An arginine in a loop of the target, a bacterial cupin domain, lies where the framework, CDR2 and CDR3 of a nanobody binder converge. All structures and outcomes here come from computation, not experiment.

Target: METYRITRIYADAAGDSHFQDLEIPLQDSGPIGFLSTGVTAGQVIFRKVNEGYDYDFHRAPARQYIALMDGEIEIETSLGVVRRFGPGEVLLVEDTRGKGHRSRNLQAAVRQSIFITLPPSD

Starting nanobody: QVKLEESGGGLVQAGGSLRLSCAASGSAVEDLNVGWFRQAPGKEREFVADIDRSKGRTYYADSVKGRFTIYRDNYKNTVYLQMNSLKPEDTAVYYCNAVDSKRFAEYWGQGTQVTVSS

Backbone model:
């Protein structure tokens, strides 16, 4: 089974944020390649953040995919778990309530990403 | 275009109480995930309490459980943080935060100082 690996960030019932590894199933679609089922999305938002970006604990402004285009970031959950992410990685960020997460650039450079918003889950 | 205005901060003796207010405009407060965070000098901003938009479920940091209560008044479009049994460790700037997922937006208030003297 072909899969596409992404990392999810979500809030549990107690409001703590967590990482979850997801493997999205892909179907053989011929010359186009292996494709997931489609996901209904809202807006595509192109983003640059300044070097030195360090956003203290905060909640995601919406459920969203984030495609990291360059640079490296570090994300810390409310329970102190720290993970690093780099170019080509995709995050599903869903902690729109609760304690939130902290994120910062690991390099002194402007960093680019694409947000793809999703409808609220409830 | 949601705006948040905090009030109710001040100086209080240890063991005392304060009520912080976060008045929202531009959206109905019951449509927002609203929370309080605080930041003491030289420390990272920390979560204090949260009330979610759907069922109004509440969540508290362990350090404030049993002493602080978050609640909302939809008529006044305001979220309150009742802080009882205050300790010097509660001294910080308190920030209201709101998430409006329909608008892909997170809003912060300007902060209100709470100082607890021993």
């Amino acid at each position: 089974m072909e899969t596409y690996r992404i990392t999810r960030i979500y809030a549990d019932a107690a409001g703590d944020s967590h990482f979850q590894d997801l493997e999205i199933p892909l179907q053989d679609s011929g010359p186009i390649g292996f494709l997931s089922t489609g996901v209904t999305a809202g807006q595509v938002i192109f983003r640059k953040v300044n070097e030195g970006y360090d956003y203290d604990f905060h909640r995601a402004p919406a459920r969203q995919y984030i495609a990291l285009m360059d640079g490296e970031i570090e994300i810390e959950t409310s329970l102190g778990v720290v993970r690093r992410f780099g170019p080509g990685e995709v995050l599903l960020v869903e902690d729109t309530r609760g304690k939130g997460h902290r994120s910062r650039n690991l390099q002194a450079a402007v960093r680019q990403s694409i947000f793809i918003t999703l409808p609220p889950s409830d | 275009q949601v705006k948040l205005e905090e009030s109710g901060g001040g100086l209080v003796q240890a063991g005392g109480s304060l009520r912080l207010s976060c008045a929202a405009s531009g959206s109905a407060v019951e449509d927002l995930n609203v929370g309080w965070f605080r930041q003491a000098p030289g420390k990272e901003r920390e979560f204090v309490a949260d009330i979610d938009r759907s069922k109004g479920r509440t969540y508290y940091a362990d350090s404030v459980k049993g002493r602080f209560t978050i609640y909302r008044d939809n008529y006044k479009n305001t979220v309150y943080l009742q802080m009882n049994s205050l300790k010097p460790e509660d001294t910080a700037v308190y920030y209201c935060n709101a998430v409006d997922s329909k608008r892909f937006a997170e809003y912060w208030g300007q902060g209100t100082q709470v100082t607890v003297s021993s």

That arginine is target Arg59. Numbering runs sequentially along each chain and follows no antibody scheme. Each step modifies the current lead, initially the starting nanobody.

## Step 1: Arg53Trp and Val99Arg

Binder Arg53 contacts target Pro120 and pairs with Asp122, while binder Val99 rests on target Pro61. When Arg53Trp and Val99Arg enter the binder, predicted affinity falls sharply. No reliable complex emerges; losing the salt bridge or placing a positive charge near target Arg59 could be responsible.

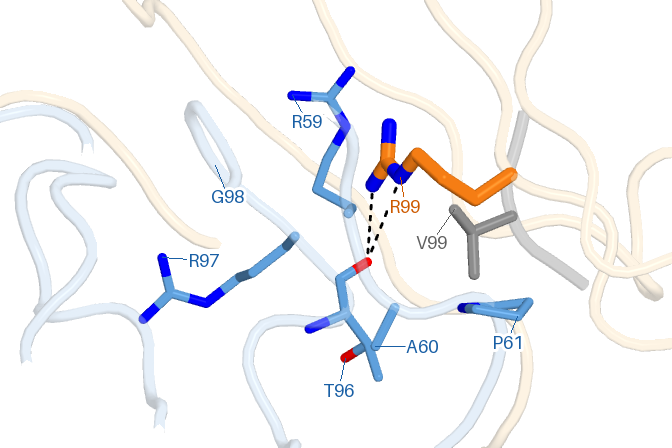
Val99Arg near target Arg59 and Pro61, with the old side chain gray, the new orange and target residues blue. Throughout, dashed lines are the polar contacts of just the one model drawn; the description keeps to bonds found in a majority of the models.

## Step 2: Asp50Trp and Phe104Tyr

Asp50 in CDR2 pairs with target Arg59 and hydrogen-bonds to the Gly98 backbone. Phe104 in CDR3 occupies a largely nonpolar target patch: Ile45, Pro61, Ala62, Gln64, Phe115 and Thr117. Following Asp50Trp and Phe104Tyr, modelled binding is greatly reduced. The binder's placement becomes uncertain, and neither substitution is isolated.

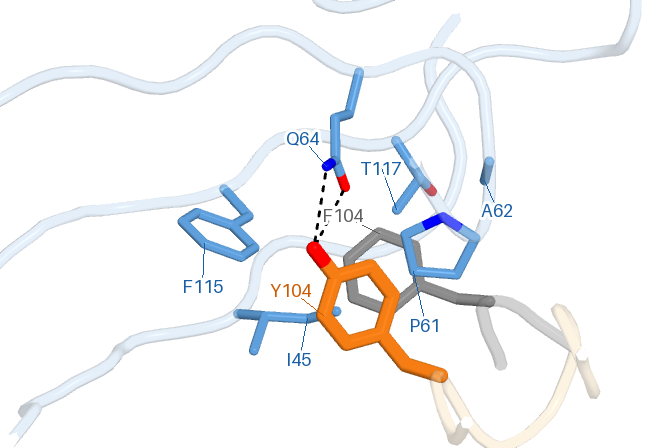
Phe104Tyr among target Ile45, Pro61 and Phe115.

## Step 3: Asp50Gln

Asp50Gln alone neutralizes the partner of target Arg59. The consequence is much weaker predicted binding, without a dependable binding mode. An amide probably cannot replace the charged carboxylate.

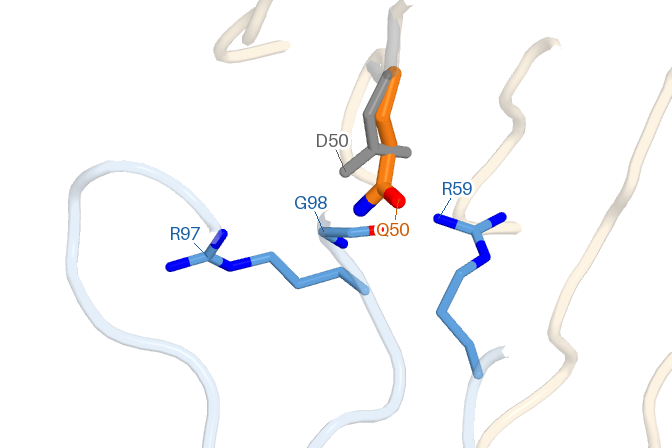
Asp50Gln, overlaid on the lead's pose, near target Arg59 and Gly98.

## Step 4: Val99Ile and Phe104Glu

Val99Ile and Phe104Glu alter two CDR3 residues touching target Pro61. In the modelled complex, this variant binds far less favorably than the current lead. Its orientation is unresolved, but burying a charge in the nonpolar patch is plausibly costly.

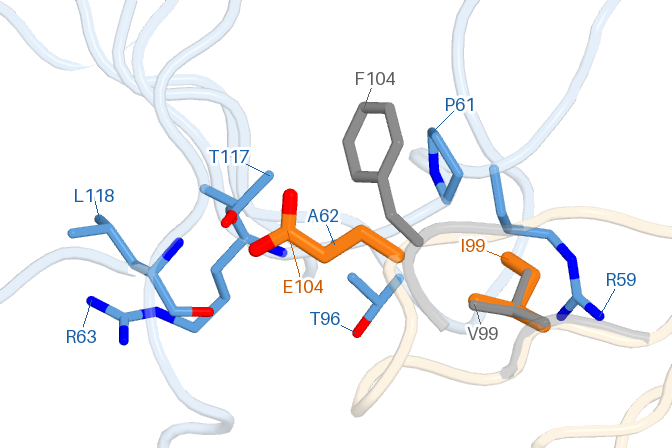
Phe104Glu and Val99Ile, overlaid on the lead's pose, near target Pro61 and Ala62.

## Step 5: Gly56Asp and Glu106Ser

Gly56 in CDR2 has no persistent partner; Glu106 in CDR3 touches target His58 and hydrogen-bonds to Tyr55 and the Arg59 backbone. When Gly56Asp and Glu106Ser are introduced, predicted affinity roughly holds, and the lead stays. Asp56 remains unengaged, Ser106 meets target Pro61, and binder Arg45 loses its bond to the target Phe57 backbone. The glutamate appears replaceable.

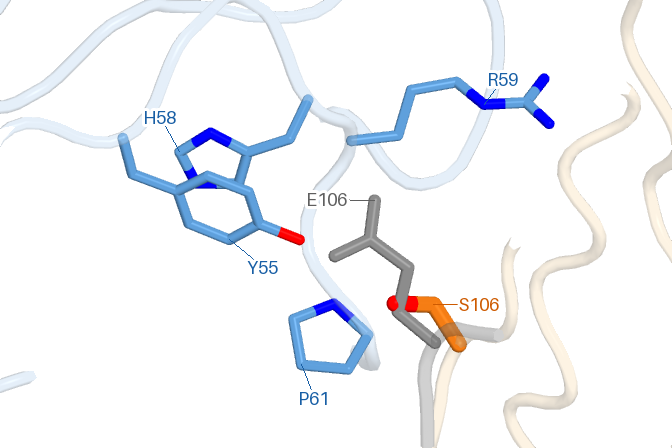
Glu106Ser near target Tyr55, His58 and Pro61.

## Step 6: Asp50Thr

Asp50Thr removes the carboxylate facing target Arg59 and Gly98. Following this substitution, computed binding is severely reduced. No trustworthy structure results; threonine presumably lacks the necessary charge and reach.

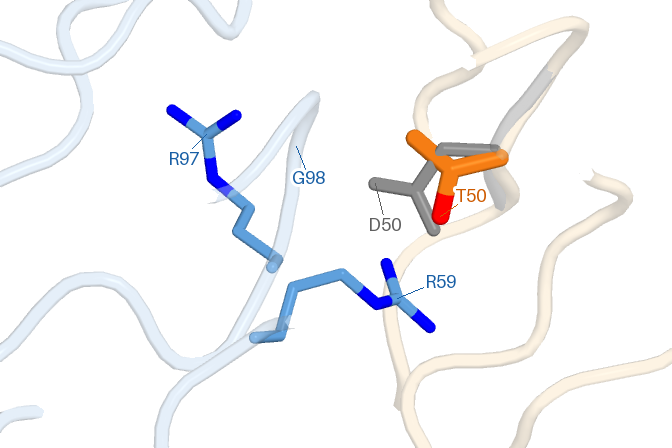
Asp50Thr, overlaid on the lead's pose, beside target Arg59.

## Step 7: Ala98Gln and Ser101Ala

In CDR3, Ala98 grazes target Arg59 and Ser101 lies against target Ala62. Ala98Gln and Ser101Ala together improve predicted binding and are carried forward. Both contacts persist, while binder Glu44 no longer sits near the like-charged target Glu76. Alanine may better suit its nonpolar neighbor, but the contacts offer no clear explanation.

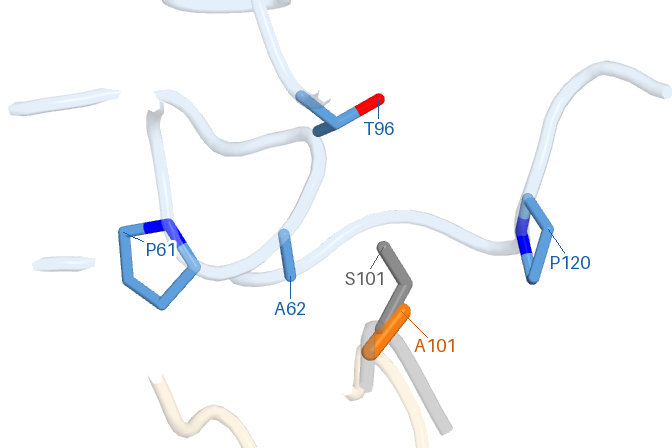
Ser101Ala beside target Pro61 and Ala62.

## Step 8: Val99Leu and Glu106Asp

Binder Val99 now touches target Arg59 and Pro61, and binder Glu106 bonds to target Tyr55 and the Arg59 backbone. In the modelled complex, the Val99Leu and Glu106Asp variant binds more favorably and becomes the current lead. Leu99 keeps both partners; Asp106 loses the backbone bond but both bonds to and leans on Tyr55. Either a fuller hydrophobic fit or the shorter acid may help.

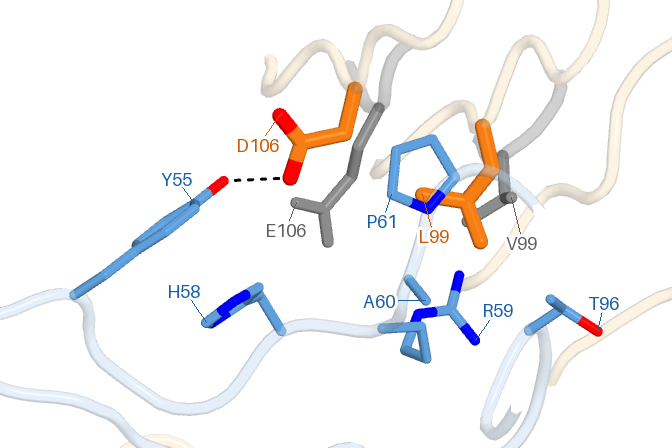
Val99Leu and Glu106Asp near target Tyr55, Arg59 and Pro61.

## Step 9: Asn97Tyr and Ala105Phe

In CDR3, Asn97 hydrogen-bonds to target Arg59, and Ala105 brushes target Pro61. When Asn97Tyr and Ala105Phe enter the binder, expected affinity drops steeply. The complex is poorly defined, perhaps because the rings crowd this target loop.

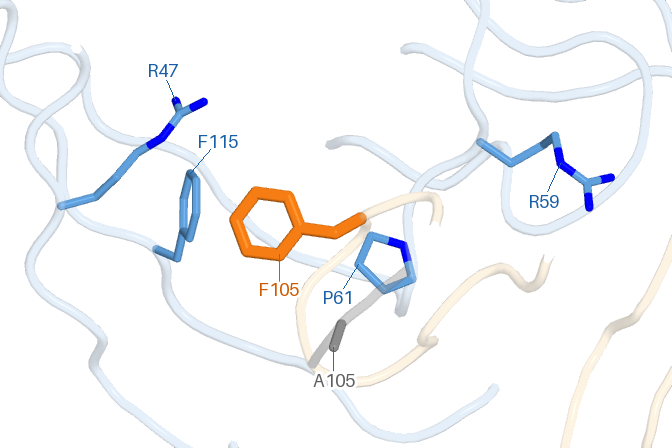
Ala105Phe, overlaid on the lead's pose, near target Arg59 and Pro61.

## Step 10: Phe104Asn

Phe104Asn removes the binder's ring from the patch around target Ile45 and Phe115. Following this substitution, predicted binding is greatly diminished, with no settled arrangement. A small polar amide probably leaves that hydrophobic surface poorly covered.

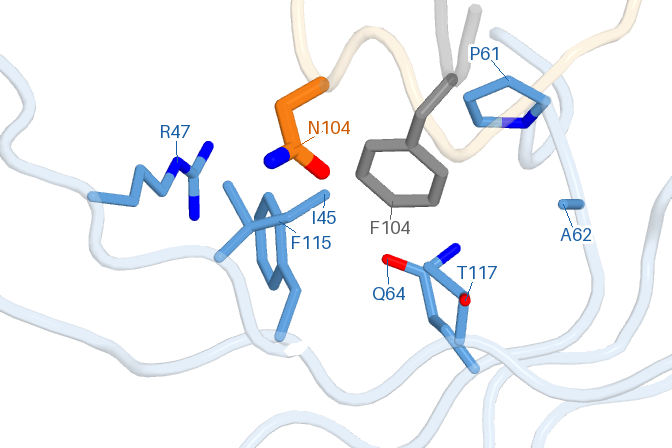
Phe104Asn, overlaid on the lead's pose, near target Ile45 and Phe115.

## Step 11: Ala101Ile and Asp106Phe

Binder Ala101 contacts target Ala62, and binder Asp106 bonds to target Tyr55. The consequence of Ala101Ile with Asp106Phe is far poorer computed binding. New contacts cannot be assigned, though added bulk at either position may obstruct the fit.

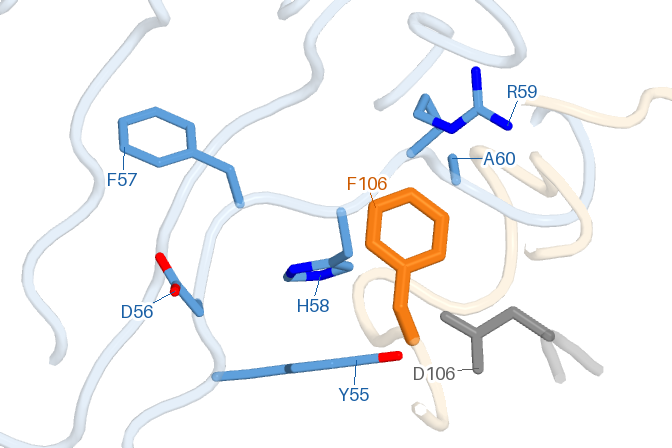
Asp106Phe, overlaid on the lead's pose, near target Tyr55 and His58.

## Step 12: Asn97Glu and Leu99Arg

Asn97Glu and Leu99Arg add charges at two binder positions contacting target Arg59. As modelled, the variant binds much less favorably than the current lead and cannot be placed reliably. As in step 1, binder Arg99 may repel that arginine, although neither step tests it alone.

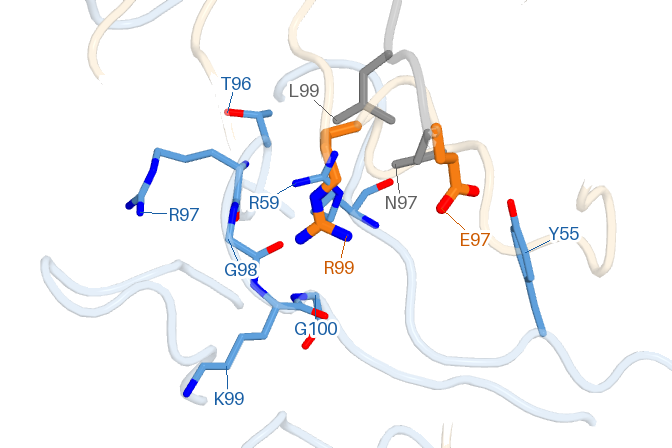
Leu99Arg and Asn97Glu, overlaid on the lead's pose, around target Arg59.

## Step 13: Tyr59Ile

Tyr59 in CDR2 lies against target Ala13 and Arg97. When Tyr59Ile is introduced, predicted affinity rises substantially, giving a new lead. Ile59 contacts target Gly15 and Arg97. Binder Asp50 and Asp52 now press against that arginine, Asp52 gaining a salt bridge, while framework Arg45 and Trp108 lose packing with target Asp56 and His58, respectively. The smaller side chain probably lets target Arg97 settle against the acids.

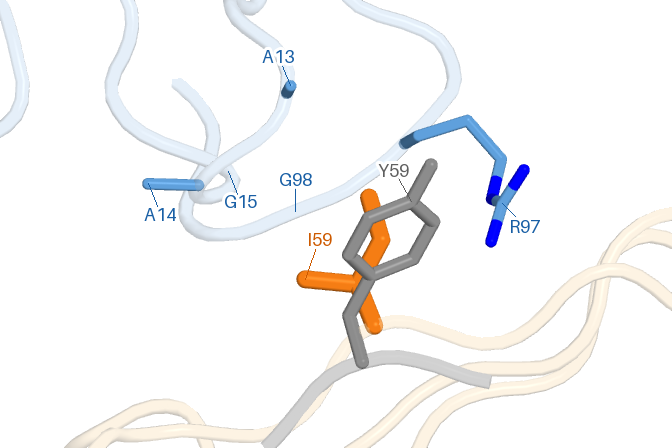
Tyr59Ile near target Ala13, Gly15 and Arg97.

## Step 14: Ile51Val and Asp52Tyr

In CDR2, Ile51 skims target Arg97, with which Asp52 pairs. Following Ile51Val and Asp52Tyr, modelled binding is reduced. Val51 makes no lasting contact, Tyr52 touches target Arg97 and Asp122, and binder Asp50 loses its packing against Arg97. The ring seemingly cannot compensate for the missing salt bridge, although Val51 may contribute.

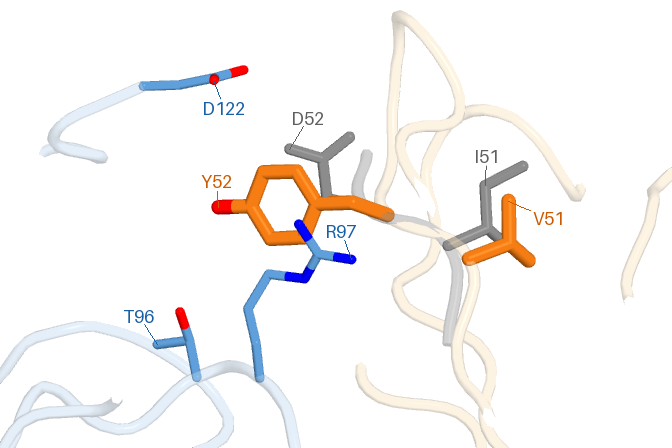
Asp52Tyr and Ile51Val near target Arg97 and Asp122.

## Step 15: Asp50Glu and Lys55Ser

Binder Asp50 now bridges target Arg59 and Arg97, while Lys55 in CDR2 scarcely reaches target Asp122. Asp50Glu with Lys55Ser worsens predicted binding considerably. Glu50 retains both salt bridges and Ser55 is disengaged, but two backbone hydrogen bonds disappear: binder Arg57 to target Arg97, and binder Asn97 to target Arg59. The longer acid may push the chains out of register.

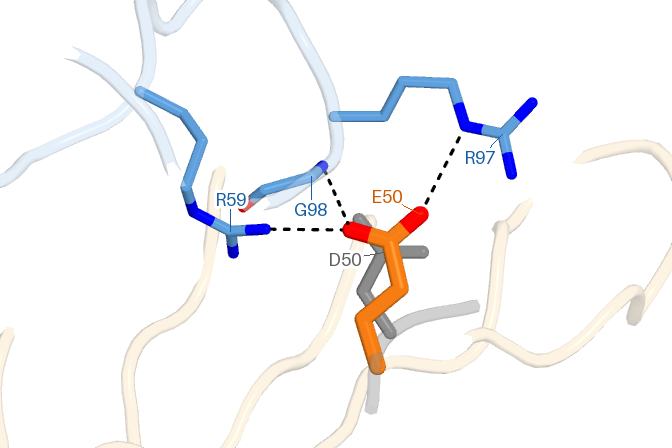
Asp50Glu with target Arg59, Arg97 and Gly98.

## Step 16: Ile59Tyr and Asp106Ser

Binder Ile59 touches target Gly15 and Arg97; binder Asp106 bonds to target Tyr55. In the computed complex, the Ile59Tyr and Asp106Ser variant binds far less favorably than the current lead. Ser106 loses the bond. Tyr59 still meets target Arg97, but Asp50 and Asp52 stop packing there and Asp50 loses that salt bridge, although some framework contacts return. This largely reverses step 13, suggesting that tyrosine contributes to the loss.

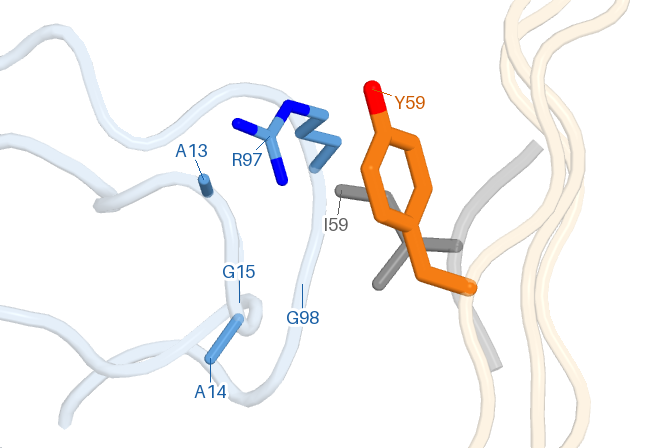
Ile59Tyr near target Gly15 and Arg97.

## Step 17: Arg57Glu

Arg57 in CDR2 pairs with target Asp122 and bonds through its backbone to the like-charged target Arg97. When Arg57Glu enters the binder, predicted affinity is about level, and the lead stays. The backbone bond survives, while the salt bridge and binder Ala101's contact with target Ala62 vanish. Relief of repulsion may offset these losses.

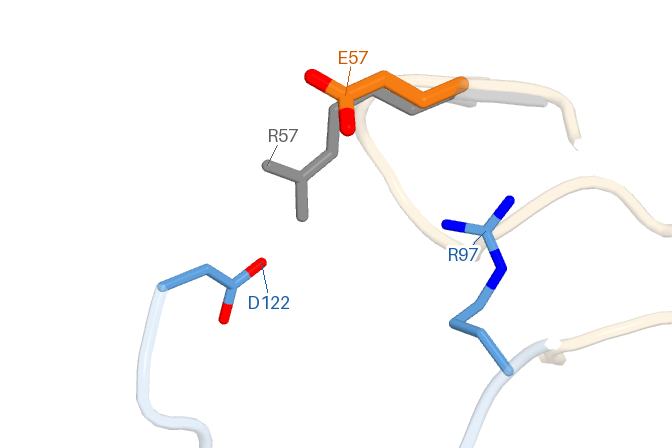
Arg57Glu near target Arg97 and Asp122.

## Step 18: Arg57Lys and Phe104Tyr

Arg57Lys alters the same partner of target Arg97 and Asp122, and Phe104Tyr adds a hydroxyl to the ring in the nonpolar patch. Following both, modelled binding is essentially unaltered, and neither is kept. Lys57 retains only the backbone bond; Tyr104 preserves the ring's contacts and hydrogen-bonds to target Gln64. Tyrosine thus seems tolerated, pointing to Asp50Trp as the likelier liability in step 2.

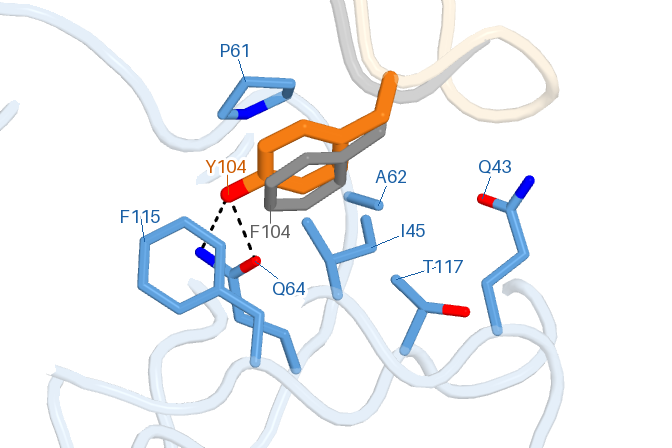
Phe104Tyr among target Ile45, Gln64 and Phe115.

## What the predictions favor

The best design is the lead from step 13, carrying Tyr59Ile, Ala98Gln, Val99Leu, Ser101Ala and Glu106Asp. Its interface is confidently modelled, and it is predicted to bind far better than the starting nanobody.

Final nanobody: QVKLEESGGGLVQAGGSLRLSCAASGSAVEDLNVGWFRQAPGKEREFVADIDRSKGRTIYADSVKGRFTIYRDNYKNTVYLQMNSLKPEDTAVYYCNQLDAKRFADYWGQGTQVTVSS

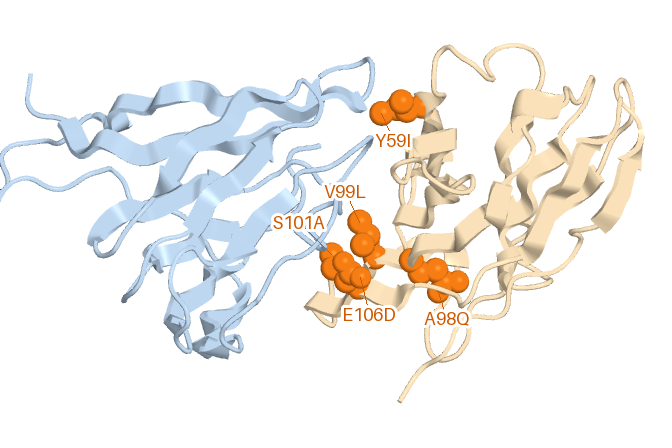
The final complex, with the target pale blue, the binder pale orange and substituted side chains as orange spheres.

The predictions favor a binder that meets target Arg59 and Arg97 with short acids at positions 50 and 52, supported by isoleucine rather than tyrosine at binder position 59 and hydrogen bonds from binder Asn97. They also favor phenylalanine or tyrosine at 104, covering the patch around target Ile45, Pro61 and Phe115. Binder Gln98, Leu99, Ala101 and Asp106 suit the site, although their benefits appear only in pairs. Binder position 57 bonds through its backbone and accepts either charge.

The clearest changes to avoid are a neutral residue at 50 and a polar, nonaromatic one at 104. Paired substitutions also argue, less directly, against glutamate at 50, tyrosine at 52, arginine at 99 and bulky side chains at 97, 101, 105 or 106.